# Side-chain substitutions in a minibinder for an Acetobacter type III secretion protein

The target was a type III secretion protein from Acetobacter, or possibly one domain of it.

Target sequence: MTMPAALPPTVQMIQSMHSSHLQLRLPALRRETILRLQACTRLTGKLSDLFPSETFQQPPAAQTACEALASQTSHVIMQAGYRMSALTYWRELAKHVDKHSVTLIDSALGAELRLSAIRLGAQLAGHSPSPLTSPPTSTSPTEPQVLIRTLTDFAHSCLARWHMTLRAEYRPVARLKLPATNLPQAAAGHFDPVILYVAQEITGHV

The starting design was a helical minibinder of 74 residues: MSKFIEKMEQLLDAIAEGDEEKAIKLMKELLKSMDEEAREALKDFIELLTFLFGDDDEGGKILQRIIKMFKKAQ

Here is the predicted structure of the unmutated complex.
């Protein structure tokens, strides 16, 4: 069995963090330049000097899927949030069938996300027990732009809940994987099953 | 000023790629279009480049040439 070469912890963290943390510390650079610097292994050691040294302390070995999710890249984690949200709102997504609505939603969220969430949401809703619960808003958004904003806000709320429930040793690492802005209000605890489901799906952790 | 900033970022990319010829061309263009406000911006940007590339073998050599060009232009 061949193991891939391990990157140093500081390099791995810089390359996997949400680019907005680097953007805050390098405000004169455009986002595209930040992304290129972040990807450059040669420079990531220097980029780590922009942070306090304790920033890169390694958490203990992951014991749960939610902890294992924290080791993923910011992109994967943000997409996990959108998947949690899309699964929760699968019925609302399924209601928007006209070309205009589908085009807007797919442009914002991706067609694969929408279609897979509708398919899997329907399957999971029939399961007993189901990891899905009713979405937090009782009214279905009729406008696609409102649905997109609702899904996005709930994705971030799910990720805030995920972050809040982690062990203290995981919170700093997980925080760097989320946008540098203030975290929104966390989703209610009854959404923990869909959060766990997506974390297990991504990480393979039981 | 926005075109000047774009060119400074292109200079950063050229140094990161190890493309000395492109880096020198871009630096010449920056120096040619430099007014007083742009000079302060370029000075600050060279400090950023020094932070990023100062210890780098390939990029550090190019950076030293860029710094020499800047000092000569003052």
């Amino acid at each position: 069995m061949t193991m891939p070469a391990a990157l140093p912890p500081t390099v791995q963290m810089i390359q996997s963090m949400h680019s907005s943390h680097l953007q805050l510390r390098l405000p004169a650079l455009r986002r595209e330049t930040i992304l290129r610097l972040q990807a450059c292994t040669r420079l990531t050691g220097k980029l780590s000097d922009l942070f306090p040294s304790e920033t890169f302390q390694q958490p203990p070995a992951a014991q749960t899927a939610c902890e294992a999710l924290a080791s993923q890249t910011s992109h994967v984690i943000m997409q996990a949030g959108y998947r949690m949200s899309a699964l929760t709102y699968w019925r609302e997504l399924a209601k928007h069938v006209d070309k205009h609505s589908v085009t807007l939603i797919d442009s914002a969220l991706g067609a694969e996300l929408r279609l897979s969430a509708i398919r899997l949401g329907a399957q999971l809703a029939g399961h007993s027990p189901s990891p899905l619960t009713s979405p937090p808003t009782s009214t279905s958004p009729t406008e696609p732009q409102v649905l997109i904003r609702t899904l996005t806000d709930f994705a971030h709320s799910c990720l805030a809940r995920w972050h809040m429930t982690l062990r203290a040793e995981y919170r700093p690492v997980a925080r760097l994987k989320l946008p540098a802005t203030n975290l929104p209000q966390a989703a209610a605890g009854h959404f923990d099953p869909v959060i766990l489901y997506v974390a297990q799906e991504i990480t393979g952790h039981v | 000023m926005s075109k000047f900033i774009e060119k400074m970022e292109q200079l950063l990319d050229a140094i990161a790629e190890g493309d000395e010829e492109k880096a020198i061309k871009l630096m010449k263009e920056l120096l040619k279009s430099m007014d007083e406000e742009a000079r302060e911006a370029l000075k600050d940007f060279i400090e950023l480049l020094t932070f990023l590339f100062g210890d780098d073998d390939e990029g550090g050599k190019i950076l030293q040439r860029i710094i020499k060009m800047f000092k000569k232009a003052q």

The largely helical site on the target mixed leucines (Leu29, Leu37, Leu43, Leu50) with basic residues (Arg30, Arg36, Arg42, Lys46). The binder faced it with helix 1, helix 3 and the following loop. All structures and binding changes were computed by a structure prediction model, not measured. Each candidate was made from the best design so far, the incumbent, and compared with it.

## 1. Glu9 to Ser, Phe51 to Thr

Changing binder Glu9 to Ser and Phe51 to Thr gave a predicted loss. On helix 1, Glu9 had formed a salt bridge with target Arg30 and hydrogen bonds to its backbone and to Thr33. On helix 3, Phe51 had rested against target Lys46, Asp49 and Leu50. The candidate could not be placed reliably, but the shorter side chains probably fell short of these partners.

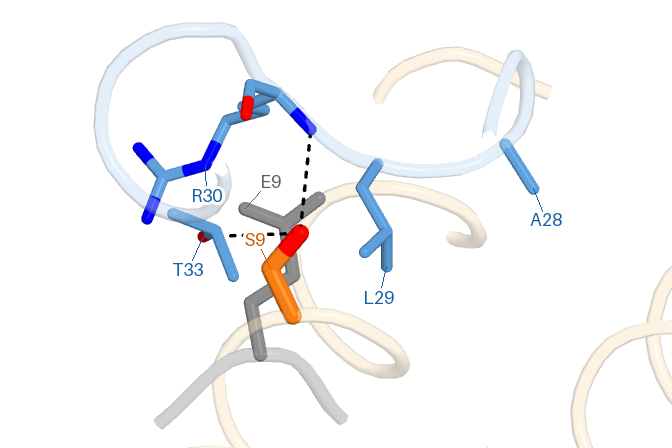
Binder Glu9 (gray) to Ser (orange), beside target Leu29, Arg30 and Thr33 (blue). These views use one predicted model apiece and draw its polar contacts as dashes; only those that persist from model to model count as bonds in the text.

## 2. Phe51 to Tyr, Glu58 to Tyr

The modelled interface deteriorated when Phe51 and Glu58 both became Tyr. Glu58, in the loop, had only grazed target Arg42. An added hydroxyl may have suited the contact between position 51 and target Leu50 poorly, though no dependable structure showed this.

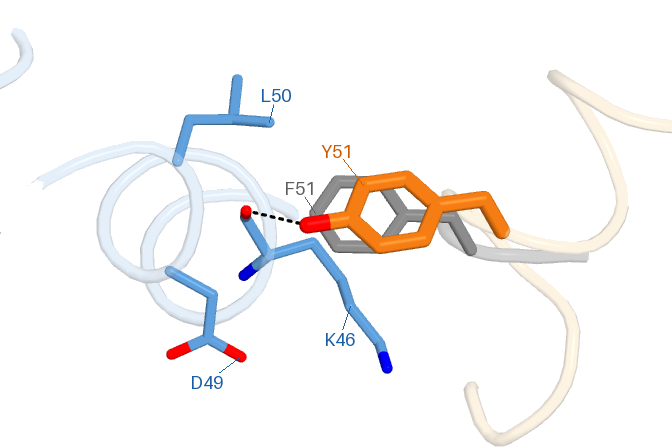
Phe51 to Tyr, with target Lys46, Asp49 and Leu50.

## 3. Glu6 to Ala, Phe53 to Trp

Glu6 to Ala with Phe53 to Trp had a negative predicted effect. Alanine could not keep the salt bridge from Glu6, on helix 1, to target Arg30, and tryptophan was perhaps too bulky where Phe53, on helix 3, had met target Leu43. The new contacts were uncertain.

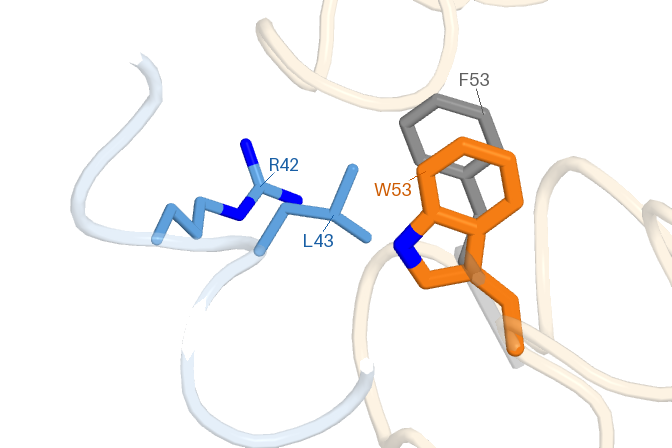
Phe53 to Trp, near target Arg42 and Leu43.

## 4. Phe45 to Leu, Phe53 to Tyr

A predicted loss followed Phe45 to Leu and Phe53 to Tyr. Phe45, on helix 3, had merely brushed target Leu29. Tyrosine may have brought a polar group against target Leu43, but the model settled on no clear arrangement.

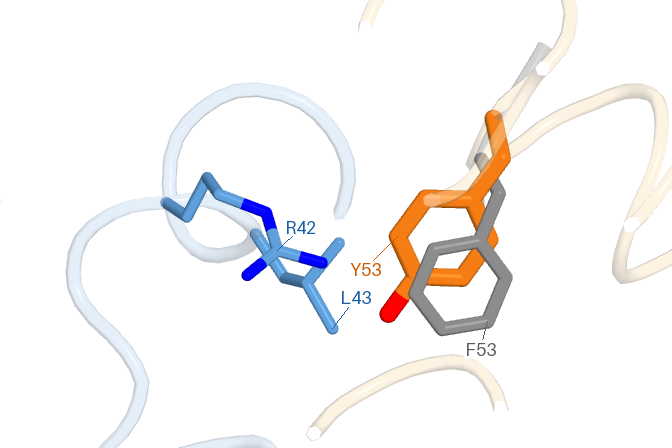
Phe53 to Tyr, overlaid on the incumbent's pose, with target Arg42 and Leu43.

## 5. Phe45 to Leu, Glu58 to Arg

With Phe45 to Leu and Glu58 to Arg, the modelled interface deteriorated. No reliable pose emerged. Repulsion between the new arginine and target Arg42 was plausible, although Leu45, shared with the previous candidate, could also have contributed.

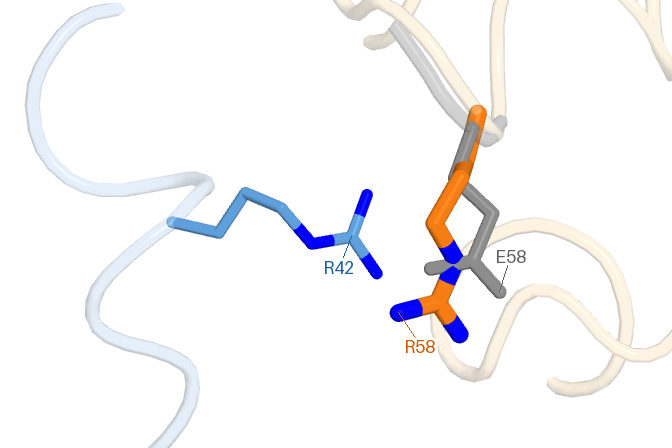
Glu58 to Arg, beside target Arg42.

## 6. Phe51 to Val, Leu52 to His

The predicted effect of Phe51 to Val and Leu52 to His was negative. Leu52 had lain against target Leu37, next to the surface covered by Phe51. Shrinking one side chain and making its neighbour polar probably eroded the hydrophobic face of helix 3, though the new geometry was unresolved.

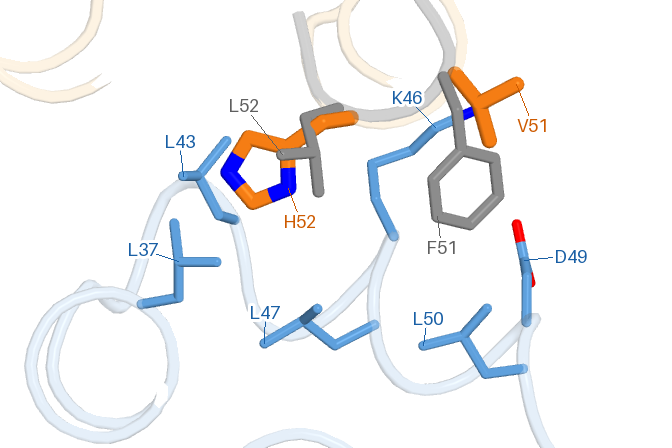
Phe51 to Val and Leu52 to His, overlaid on the incumbent's pose, with target Leu37, Lys46 and Leu50.

## 7. Phe45 to Asp, Leu48 to Lys

Phe45 to Asp and Leu48 to Lys produced a predicted loss. Leu48, on helix 3, had nestled against target Leu29, with Phe45 at the margin. The candidate's placement was doubtful, but charged groups would be costly to strip of water beside a leucine.

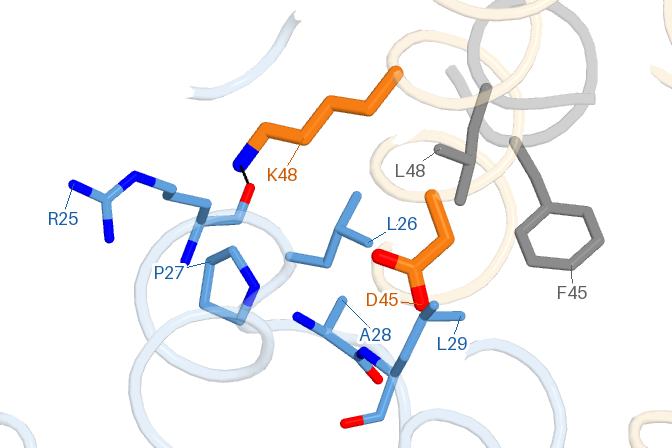
Phe45 to Asp and Leu48 to Lys, along target Arg25 through Leu29.

## 8. Glu9 to His, Phe53 to Leu

Changing Glu9 to His and Phe53 to Leu made the modelled interface deteriorate. Histidine lacked the negative charge that had paired with target Arg30, and leucine offered target Leu43 less surface than a ring. Without a trustworthy pose, both explanations remained inferences. The starting design was still the incumbent.

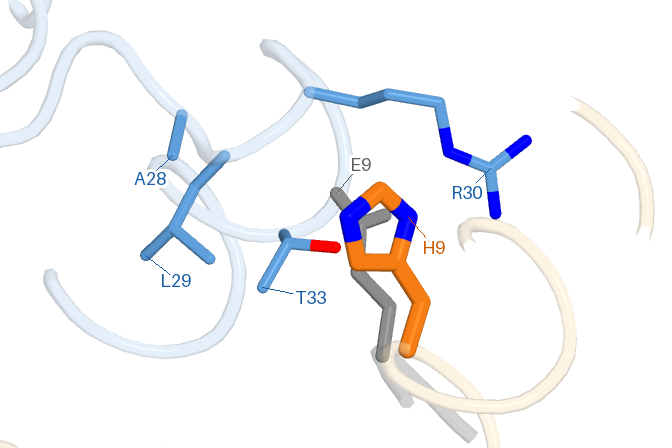
Glu9 to His, overlaid on the incumbent's pose, with target Leu29, Arg30 and Thr33.

## 9. Glu6 to Ile, Phe45 to His

Glu6 to Ile and Phe45 to His gave a predicted gain. Position 6 exchanged its salt bridge with target Arg30 for a glancing contact, while His45 skimmed target Leu29 as phenylalanine had. These contacts did not explain the gain, but the bridge was evidently dispensable. Both substitutions were carried forward.

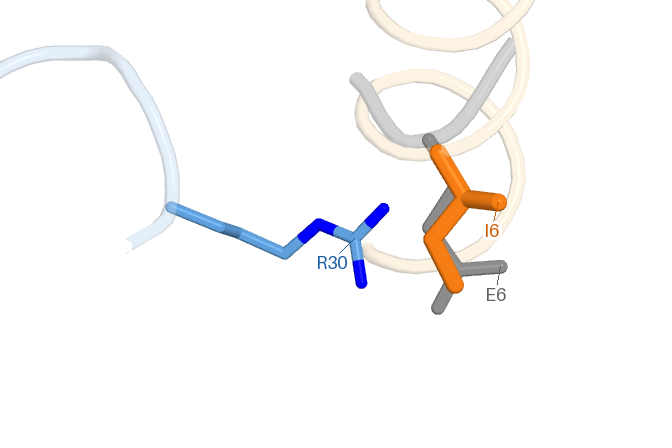
Glu6 to Ile, beside target Arg30.

## 10. Ala16 to Met, Glu17 to Asp

With Ala16 to Met and Glu17 to Asp, both on helix 1, the modelled interface improved greatly. Ala16 had offered only a backbone hydrogen bond to target Arg42. Methionine kept it and reached target Arg36, Leu37, Cys40 and Leu43, its flexible chain apparently filling a largely hydrophobic recess.

Glu17 had lacked a steady partner, whereas Asp17 formed a salt bridge with target Arg36, against which binder Asp13 now also packed. The credit could not be divided between the substitutions, and both entered the incumbent.

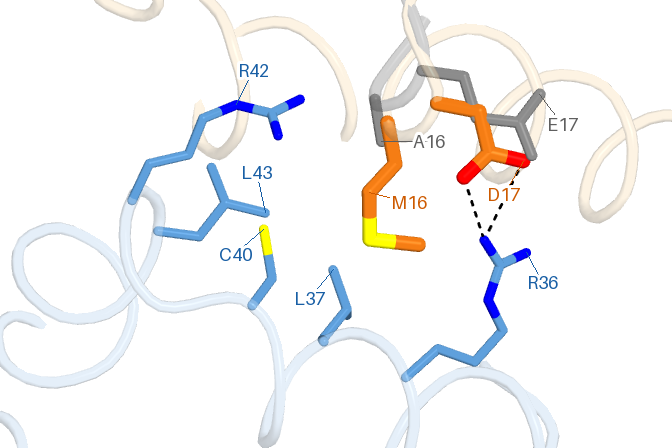
Ala16 to Met and Glu17 to Asp, with target Arg36, Leu37, Cys40, Arg42 and Leu43.

## 11. Phe51 to Asp, Leu52 to Met

Phe51 to Asp and Leu52 to Met brought a large predicted loss. Phe51 had covered target Lys46 and Leu50, and Leu52 had met target Leu37. The new contacts could not be established, but replacing an aromatic ring with a small, charged group probably sacrificed hydrophobic packing.

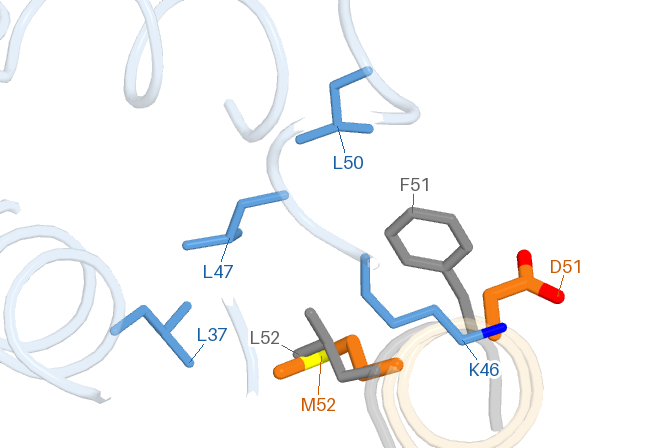
Phe51 to Asp and Leu52 to Met, overlaid on the incumbent's pose, with target Leu37, Lys46 and Leu50.

## 12. Asp13 to Glu, Leu52 to Gln

For Asp13 to Glu with Leu52 to Gln, the predicted effect was strongly negative. Asp13 had packed and paired its charge with target Arg36. Glutamate retained that charge, making the polar glutamine near target Leu37 the likelier cause, though no credible pose was available to check.

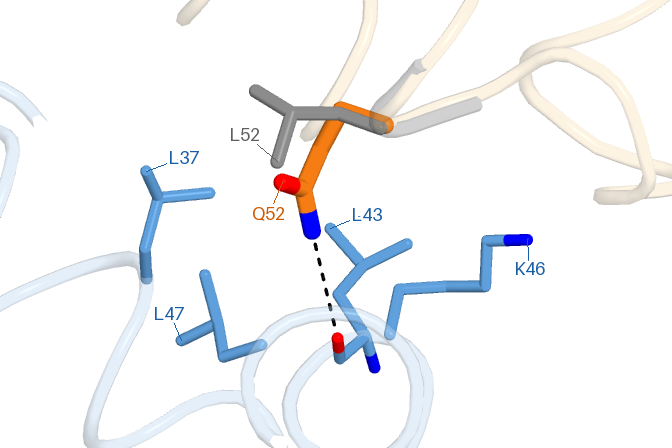
Leu52 to Gln, with target Leu37, Leu43, Lys46 and Leu47.

## 13. Asp13 to Leu, Glu58 to Ile

Changing Asp13 to Leu and Glu58 to Ile improved the modelled interface. In the incumbent, these acids had formed salt bridges with target Arg36 and Arg42, respectively. Their replacements lay against the same arginines, plausibly exploiting the hydrocarbon stretch beneath arginine's charged tip.

Binder Leu12 also shifted from target Thr33 to Leu37, while binder Asp56 lost its packing against target Arg42 but kept its salt bridge. This candidate became the incumbent.

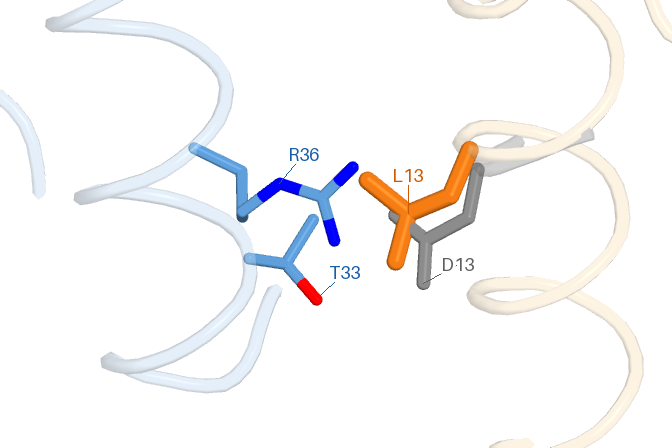
Asp13 to Leu, near target Thr33 and Arg36.

## 14. Glu9 to Asp, Met16 to Trp

Glu9 to Asp with Met16 to Trp caused a large predicted loss. The shorter Asp9 kept the hydrogen bond to target Thr33, but lost contact with Leu29 and both the salt bridge and backbone hydrogen bond to Arg30. Trp16 retained methionine's partners, yet binder Leu12 and Leu52 both left target Leu37, suggesting that the ring crowded them out.

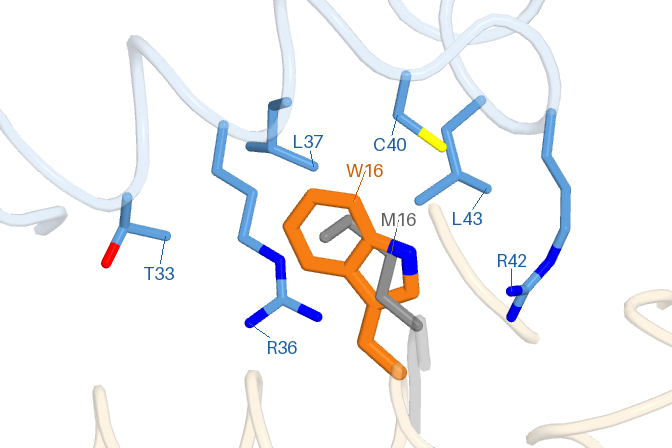
Met16 to Trp, with target Arg36, Leu37, Cys40 and Leu43.

## 15. Ile5 to Gln, Asp55 to Trp

Ile5 to Gln and Asp55 to Trp left the modelled interface essentially unchanged. Position 5 on helix 1, previously without a steady contact, gained a hydrogen bond to the backbone of target Ala28. In the loop, position 55 traded its salt bridge with target Lys46 for a faint touch, and Asp56 regained packing against target Arg42. These effects may have cancelled, and neither substitution was kept.

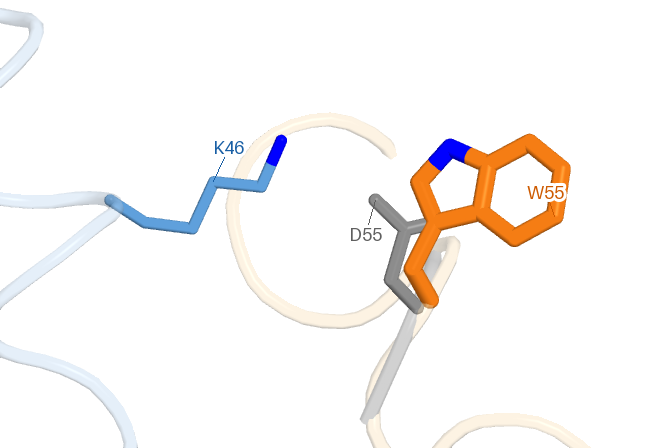
Asp55 to Trp, beside target Lys46.

## 16. Met16 to Arg, Leu48 to Thr

Met16 to Arg and Leu48 to Thr had a negative predicted effect. Arg16 gained a hydrogen bond to the backbone of target Arg36 but no longer packed against Leu37. Binder Asp17 lost its salt bridge with target Arg36, perhaps disturbed by the added charge. The smaller Thr48 only grazed target Leu26 and Leu29. The incumbent stayed.

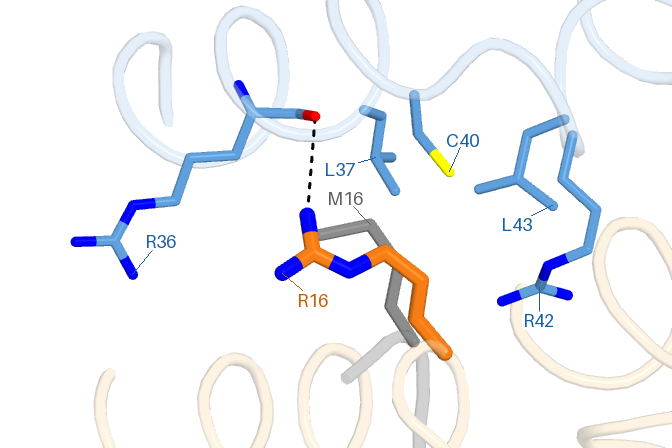
Met16 to Arg, with target Arg36, Leu37, Cys40 and Leu43.

## 17. Leu48 to Ile, Gly59 to Ala

The predicted effect of Leu48 to Ile and Gly59 to Ala was about neutral. Ile48 met target Leu29 more lightly, and Ala59, on helix 4, stayed at the fringe of target Arg42. Binder Leu12 moved from target Leu37 back to Thr33, and binder Ile58 lost its packing against target Arg42. These shifts appeared tolerable, but the substitutions were not adopted.

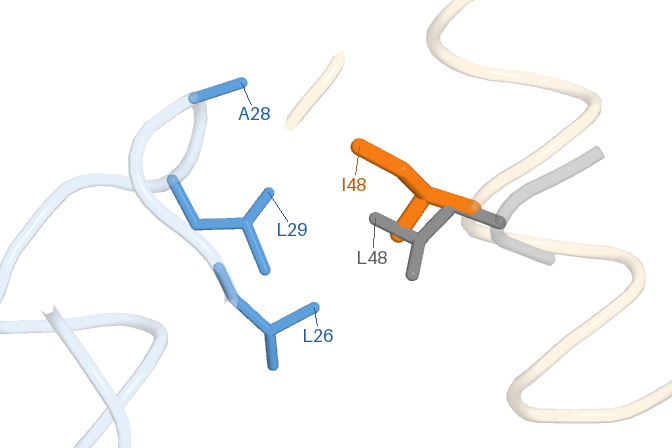
Leu48 to Ile, with target Leu26, Ala28 and Leu29.

## The final design and the target's preferences

Candidate 13 was the best overall, with a confidently modelled interface and a large predicted gain over the start. It carried Glu6 to Ile, Asp13 to Leu, Ala16 to Met, Glu17 to Asp, Phe45 to His and Glu58 to Ile.

Final sequence: MSKFIIKMEQLLLAIMDGDEEKAIKLMKELLKSMDEEAREALKDHIELLTFLFGDDDIGGKILQRIIKMFKKAQ

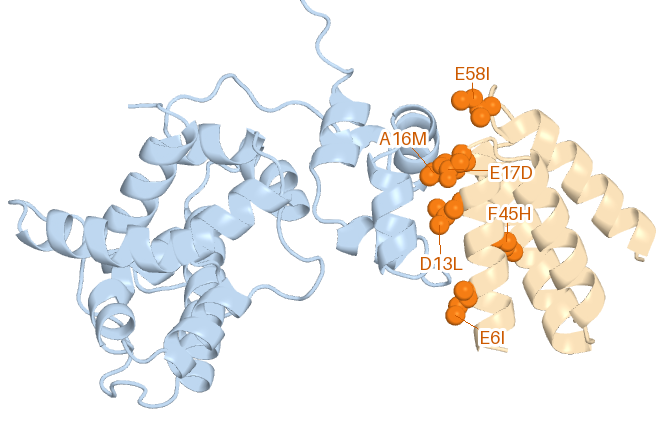
The final complex, with the target pale blue, the binder pale orange and side chains that differ from the start as orange spheres.

Because substitutions came in pairs, preferences at single positions remained inferences. On helix 1, the predictions favored glutamate at 9, long enough to bridge to target Arg30, and flexible, hydrophobic methionine at 16 against target Leu37, Cys40 and Leu43. On helix 3, they favored keeping Leu48, Phe51, Leu52 and Phe53 against the target's leucines. Target Arg36 and Arg42 were each best served by a hydrophobic residue together with an acid: binder Leu13 and Asp17 for the former, Ile58 and Asp56 for the latter.

The predictions disfavored candidates that replaced Glu9 or Phe51, put a bulky ring or positive charge at 16, or brought polar groups to positions 48, 52 and 53.